The target was a DUF7734 domain-containing protein from Cyanophyceae, possibly a single domain of it.

Target sequence: MTNLPSLAARLENYTLKYPQEILLVHTLIDGEEDMVLVFKGFSSSLIRPTAYDPEVPVLPETAVVTSIDQLKSPYQPQSPQYIAQNISLESFIAKITALGL

Starting nanobody (VHH), numbered sequentially along the chain: QVQLVESGGGLVQAGGSLRLSCAASGFTDSIIASWWYRQAPGKEREWVAAIVRLNDRAWYADSVKGRFTISRDNAKNTVYLQMNSLKPEDTAVYYCNVLVYSDDDPNGHYWGQGTQVTVSA

All structures and changes in binding described here were computed, and none was measured in the lab.

## Step 1: N107Y

The CDR3 replacement N107Y ranked worse than the starting sequence. The binder's N107 had rested against target F42 and hydrogen-bonded to target S44, whereas the tyrosine variant could not be placed reliably. The larger ring may not have fitted where the short amide did. The starting design remained the parent sequence.

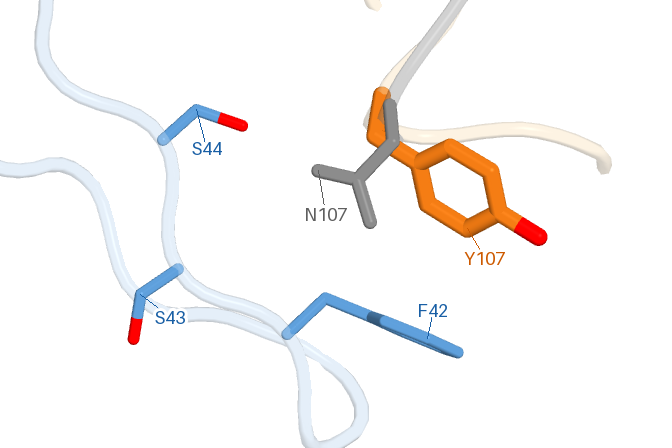
N107Y beside target F42, S43 and S44, with the old side chain in gray, the new one in orange and target residues in blue. Throughout, dashed lines are the polar contacts of just the one model drawn; a bond that most other predictions lack is treated as absent in the text.

## Step 2: I32L and L99K

Together, I32L in CDR1 and L99K in CDR3 were disfavored by the calculation. I32 had packed against target L46 and Y75, while L99 only grazed target S44 and L46. The variant's position was uncertain. Either the altered branching at 32 or a charge near target L46 could have been responsible, and neither replacement was kept.

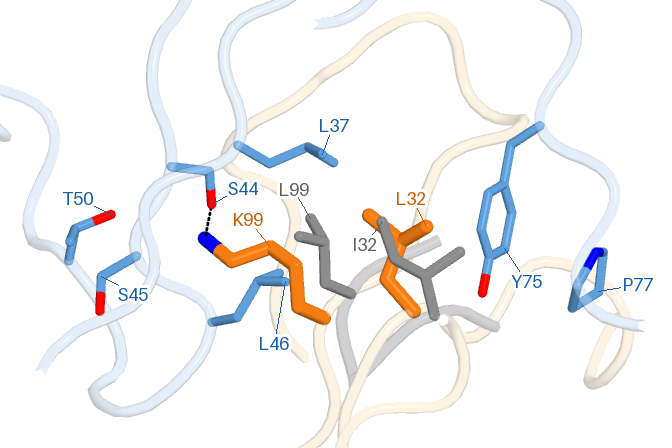
I32L and L99K with target residues including S44, L46 and Y75.

## Step 3: A33F and R53Y

A33F in CDR1 with R53Y in CDR2 left the ranking essentially unchanged. Alanine had touched only target L46, and phenylalanine also reached target M35 and L37. R53 had lain against target P77, but tyrosine merely brushed Y75 and P77.

Elsewhere, binder I32 gained target L37 and binder A50 gained target L46. Binder W35 moved its hydrogen bond from the backbone of target I47 to that of L46, and binder W47 lost target P49. Gains and losses may have cancelled, and the parent sequence was retained.

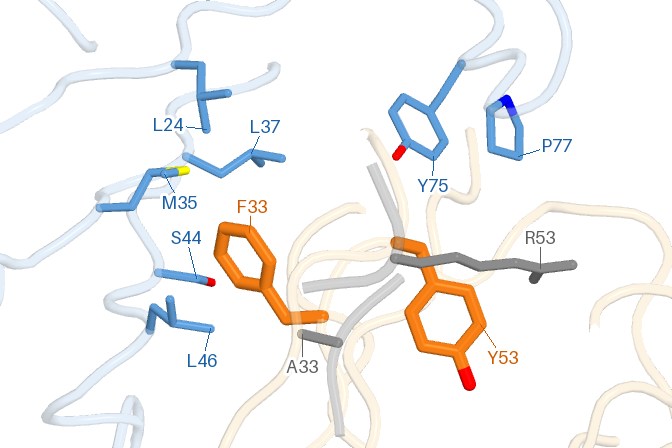
A33F and R53Y with target residues including M35, L37, L46, Y75 and P77.

## Step 4: V52T

With V52T in CDR2, the nanobody was predicted to bind worse. Valine had sat against target M35 and L46, and no dependable complex emerged with threonine. The two residues are similar in shape, so the likely cost was a hydroxyl replacing a methyl on a hydrophobic surface. V52 stayed.

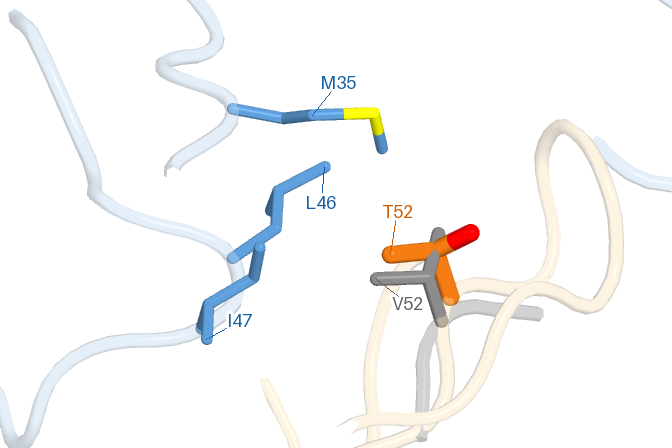
V52T near target M35, L46 and I47.

## Step 5: W35E and V52Y

The pair W35E in CDR1 and V52Y in CDR2 ranked worse. W35 had covered target L46 and donated a hydrogen bond to the backbone of target I47, and V52 had met target M35 and L46. The new arrangement was unresolved. Glutamate lacks both the ring and the donor, and tyrosine may have crowded the valine site, but the effects could not be separated. Both were dropped.

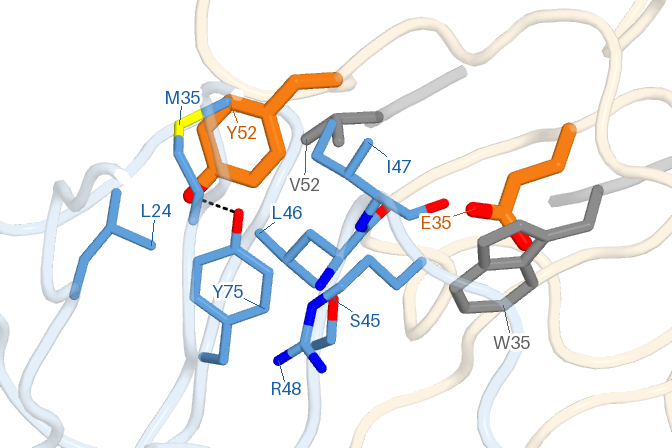
W35E and V52Y with target residues including M35, L46 and I47.

## Step 6: I32N

I32N was disfavored by the calculation and discarded. Isoleucine's contacts with target L46 and Y75 gave way to an uncertain binding mode. A polar amide was probably a poor partner for these largely nonpolar side chains.

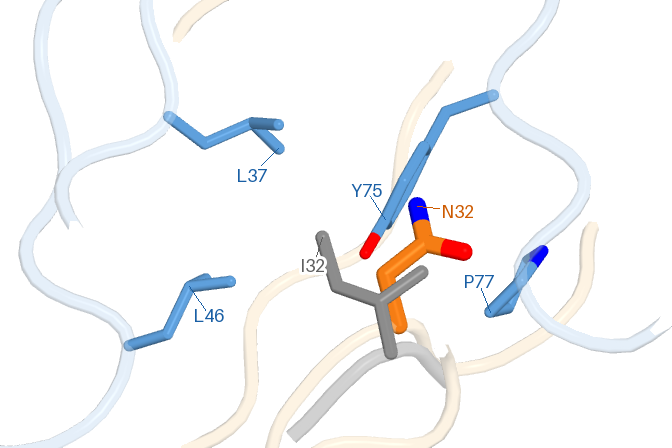
I32N among target L37, L46, Y75 and P77.

## Step 7: N55D

The CDR2 replacement N55D ranked better and entered the parent sequence. Neither asparagine nor aspartate made consistent contact with the target at this step, so the contacts did not explain the gain.

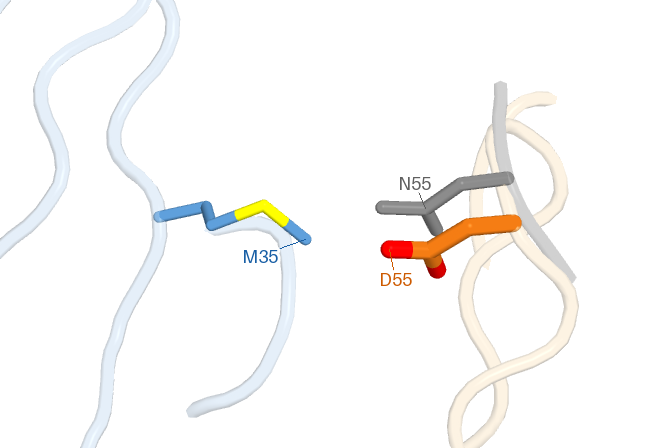
N55D with target M35.

## Step 8: A33P

For A33P, the model predicted much worse binding than for the parent sequence carrying D55. Alanine had contacted target L46, and the proline variant had no trustworthy placement. Since phenylalanine had been accommodated here in step 3, albeit alongside R53Y, size alone was an unlikely cause. Proline's constrained backbone and missing amide hydrogen may have distorted CDR1. A33 was retained.

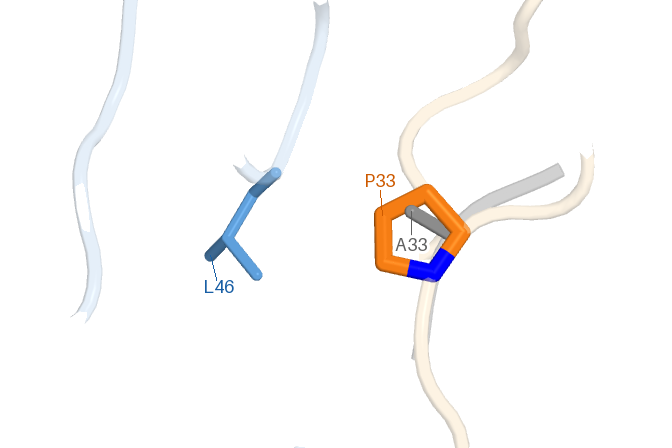
A33P next to target L46.

## Step 9: L54Y

L54Y in CDR2 ranked far worse and was not kept. Leucine had nestled against target P77 and P80, but the model could not settle on a complex with tyrosine. A long, rigid ring with a polar tip may have matched this proline-rich loop less well than a compact aliphatic group.

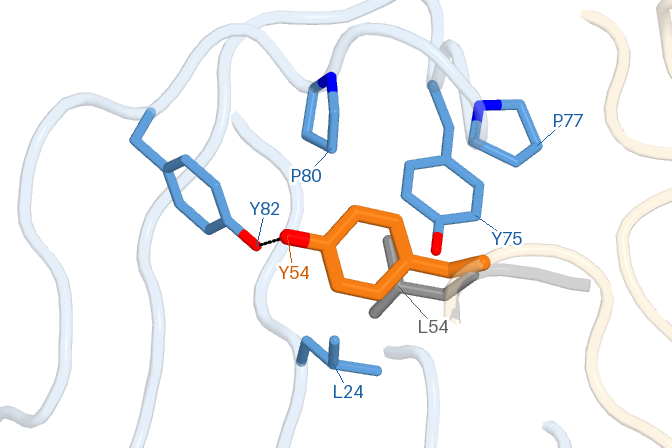
L54Y with target residues including Y75, P77, P80 and Y82.

## Step 10: A33V and L54R

Combining A33V with L54R was strongly disfavored by the calculation. In the parent sequence, A33 met target L46 and L54 met target P77 and P80, but the variant's contacts could not be assigned. A charge against the prolines was a plausible cause, though valine's branching next to the backbone could also have contributed. Neither was carried forward.

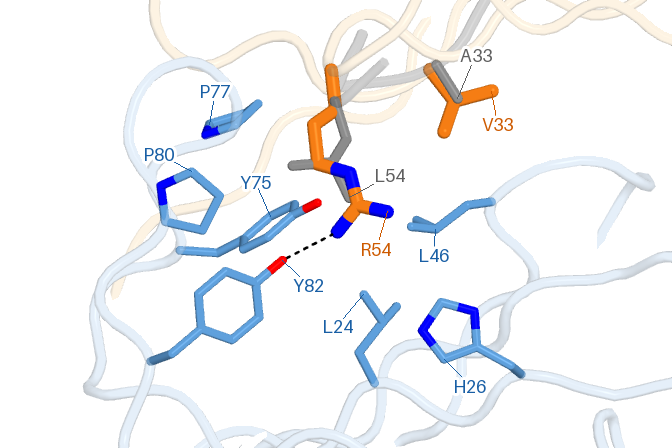
A33V and L54R with target residues including L46, P77 and P80.

## Step 11: L54E

The L54E variant was predicted to bind far worse. Leucine's packing against target P77 and P80 again gave way to an ill-defined complex. Taken with the tyrosine and arginine variants, this suggested a need for a nonpolar side chain of about leucine's size. L54 stayed.

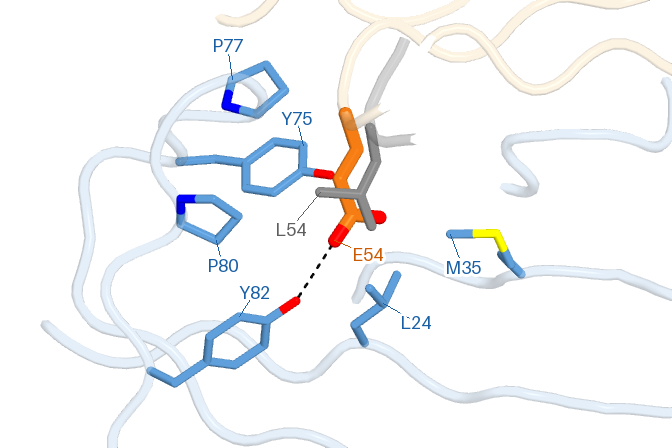
L54E with target residues including M35, Y75, P77 and P80.

## Step 12: R53S and Y101F

R53S in CDR2 together with Y101F in CDR3 ranked far better, and both joined the parent sequence. R53 had contacted target P77 and Q78, and serine kept only P77. Phenylalanine preserved tyrosine's packing against target I22, F39, P74 and Y75, while giving up a hydrogen bond to the Y75 backbone.

Binder S30 also gained target P77, and the binder's framework residue N74 reached target Q78. A smaller residue at 53 may have let this target loop approach, and the hydrophobic site at 101 may have preferred a ring without a hydroxyl. This step alone could not divide the credit.

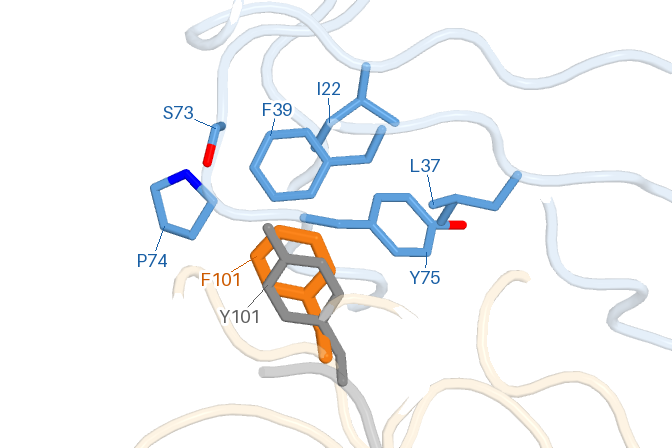
Y101F among target I22, L37, F39, S73, P74 and Y75.

## Step 13: F101Y

Restoring tyrosine with F101Y, while keeping S53, ranked worse. The ring still met target F39, P74 and Y75 but lost I22, and binder D103 lost its hydrogen bond to target S73. This isolated a benefit of phenylalanine, perhaps because the hydroxyl hindered the ring's seating. F101 was kept.

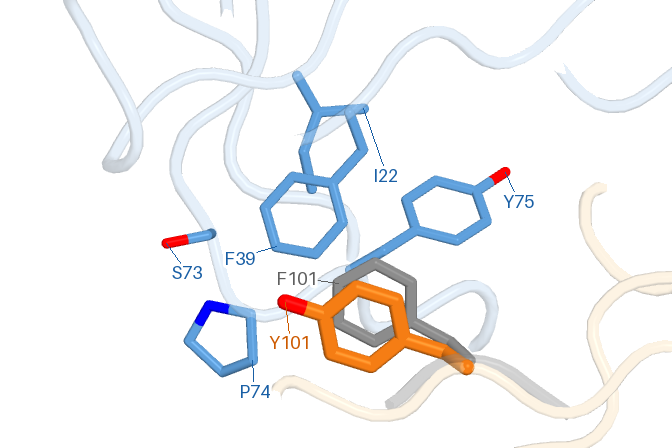
F101Y with target I22, F39, S73, P74 and Y75.

## Step 14: W35V

W35V was heavily disfavored by the calculation and set aside. Tryptophan had packed against target L46 and bonded to the backbone of target I47, and the valine variant could not be positioned with confidence. Like glutamate earlier, valine offers neither a broad ring nor a side-chain donor, so hydrophobicity alone appeared insufficient.

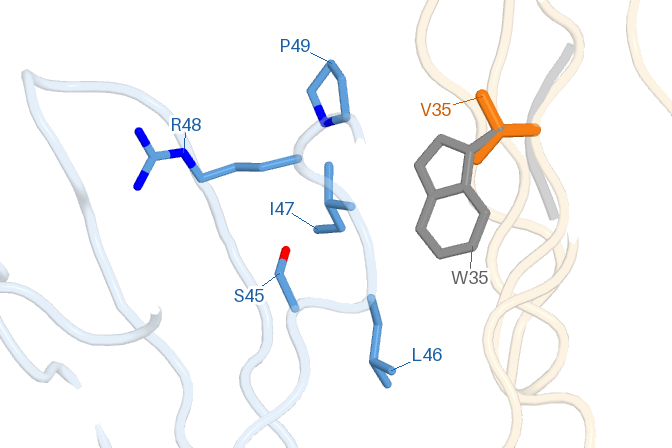
W35V, with the variant laid onto the earlier design's pose, near target S45, L46, I47, R48 and P49.

## Step 15: F101L

Worse binding was predicted for F101L. Leucine kept target F39 and picked up L37, but lost I22, P74 and Y75. New contacts of binder A50 with target I47 and binder P106 with target K40 came with loss of the bond from binder D103 to target S73. Leucine seemed too small to span the site, and F101 remained.

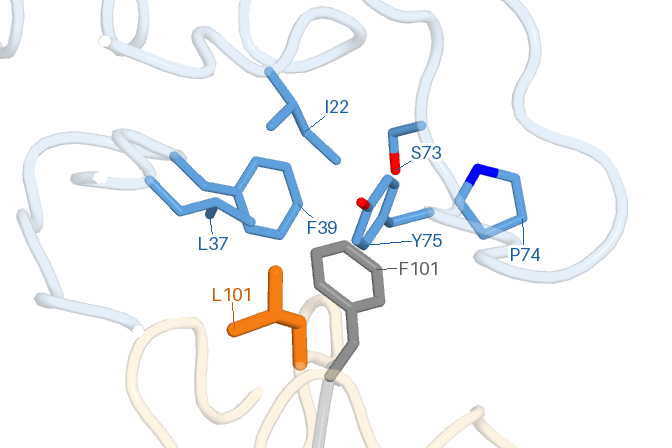
F101L among target I22, L37, F39, S73, P74 and Y75.

## Step 16: S30N and I32M

The CDR1 pair S30N and I32M ranked much worse. Serine had lain against target P77, whereas asparagine only skimmed target Y75. Methionine kept isoleucine's contacts with target L46 and Y75 but exchanged P77 for L37.

Binder A50 and W59 gained packing against target I47 and E33, respectively, while binder D103 lost its bond to target S73. Both replaced positions had let go of target P77, which may have mattered, although neither could be blamed alone. The parent sequence stood.

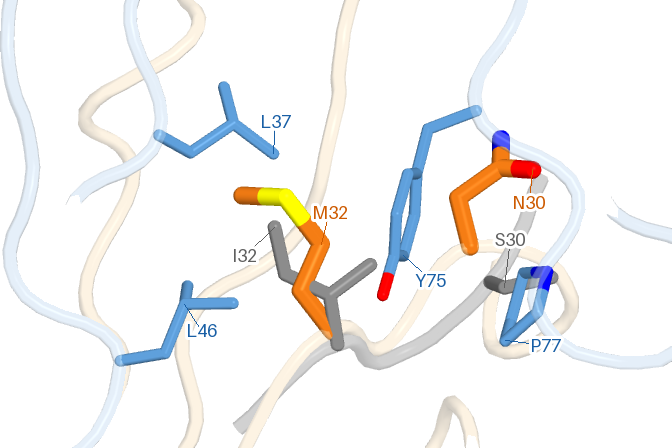
S30N and I32M with target L37, L46, Y75 and P77.

## Step 17: D103W and P106Y

In CDR3, D103W with P106Y was disfavored by the calculation. D103 had formed a salt bridge and a backbone hydrogen bond with target K40, plus a hydrogen bond to target S73. Tryptophan made only glancing contact with K40. P106 had packed against target F39 and F42, while tyrosine found no lasting partner. The large rings apparently could not make up for the lost charge pairing and proline packing, and neither was adopted.

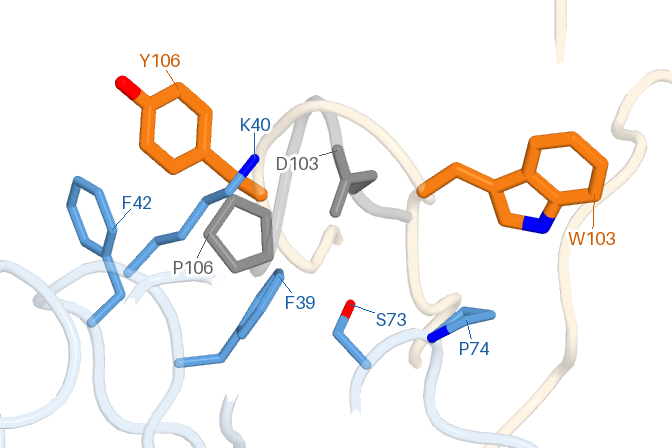
D103W and P106Y near target F39, K40, F42, S73 and P74.

## Step 18: A58G

A58G in CDR2 was favored by the calculation and carried forward. Neither residue made sustained contact with the target. Elsewhere, binder S30 gained a hydrogen bond to the backbone of target Y75, binder I32 traded target P77 for L37, and binder A50 reached target I47. Binder P106 lost target F39, and binder N107 lost its bond to target S44. Glycine's flexibility may have let the loops resettle, but any such effect was indirect.

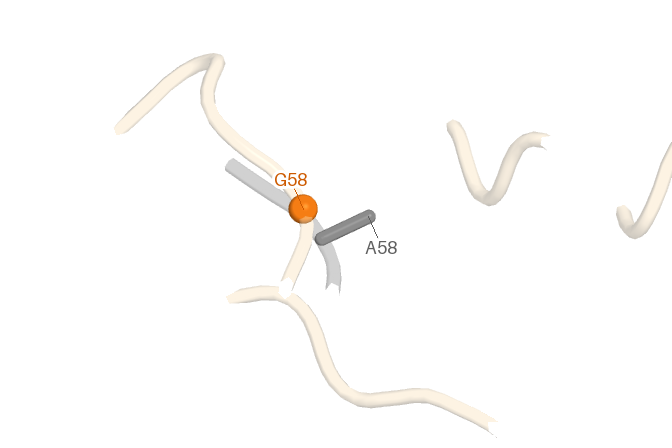
A58G, with no target residue close enough to be drawn.

## Final design and target preferences

The best design carried R53S, N55D, A58G and Y101F. It ranked far better than the start, and its interface was modelled with confidence.

Final sequence: QVQLVESGGGLVQAGGSLRLSCAASGFTDSIIASWWYRQAPGKEREWVAAIVSLDDRGWYADSVKGRFTISRDNAKNTVYLQMNSLKPEDTAVYYCNVLVFSDDDPNGHYWGQGTQVTVSA

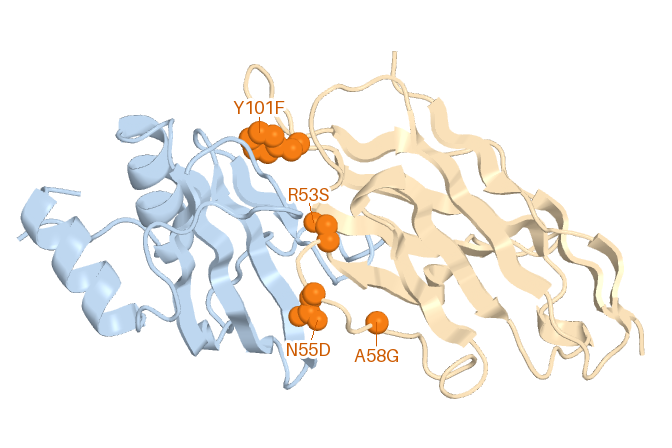
The whole final complex, with the target in pale blue, the binder in pale orange and side chains that differ from the start as orange spheres.

The predictions favored close nonpolar packing around target M35, L37 and L46, supplied by binder I32, A33, W35 and V52. Tryptophan at 35 also bonded to the backbone of target I47. Binder A50 and W59 extended the packing to target I47, and framework Y37 and W47 covered target P49, with Y37 hydrogen-bonding to target T50.

At binder position 101, phenylalanine was preferred to tyrosine or leucine for spanning target I22, F39, P74 and Y75. Along the target loop from Y75 to P80, the favored design used leucine at 54 and small serines at 30 and 53, both hydrogen-bonded to target Y75, though the serines' separate contributions were not established.

Charges sat opposite complementary partners, with binder R57 at target E33 and binder D103 at target K40, while binder P106 rested on target F42. Aspartate at 55, which touched target M35 in the final model, and glycine at 58 were each favored for reasons the contacts left unclear.

The predictions argued against polar residues at binder positions 32 and 52, proline at 33, loss of the tryptophan at 35, charged or bulky residues at 54, and large aromatics at 107 or jointly at 103 and 106.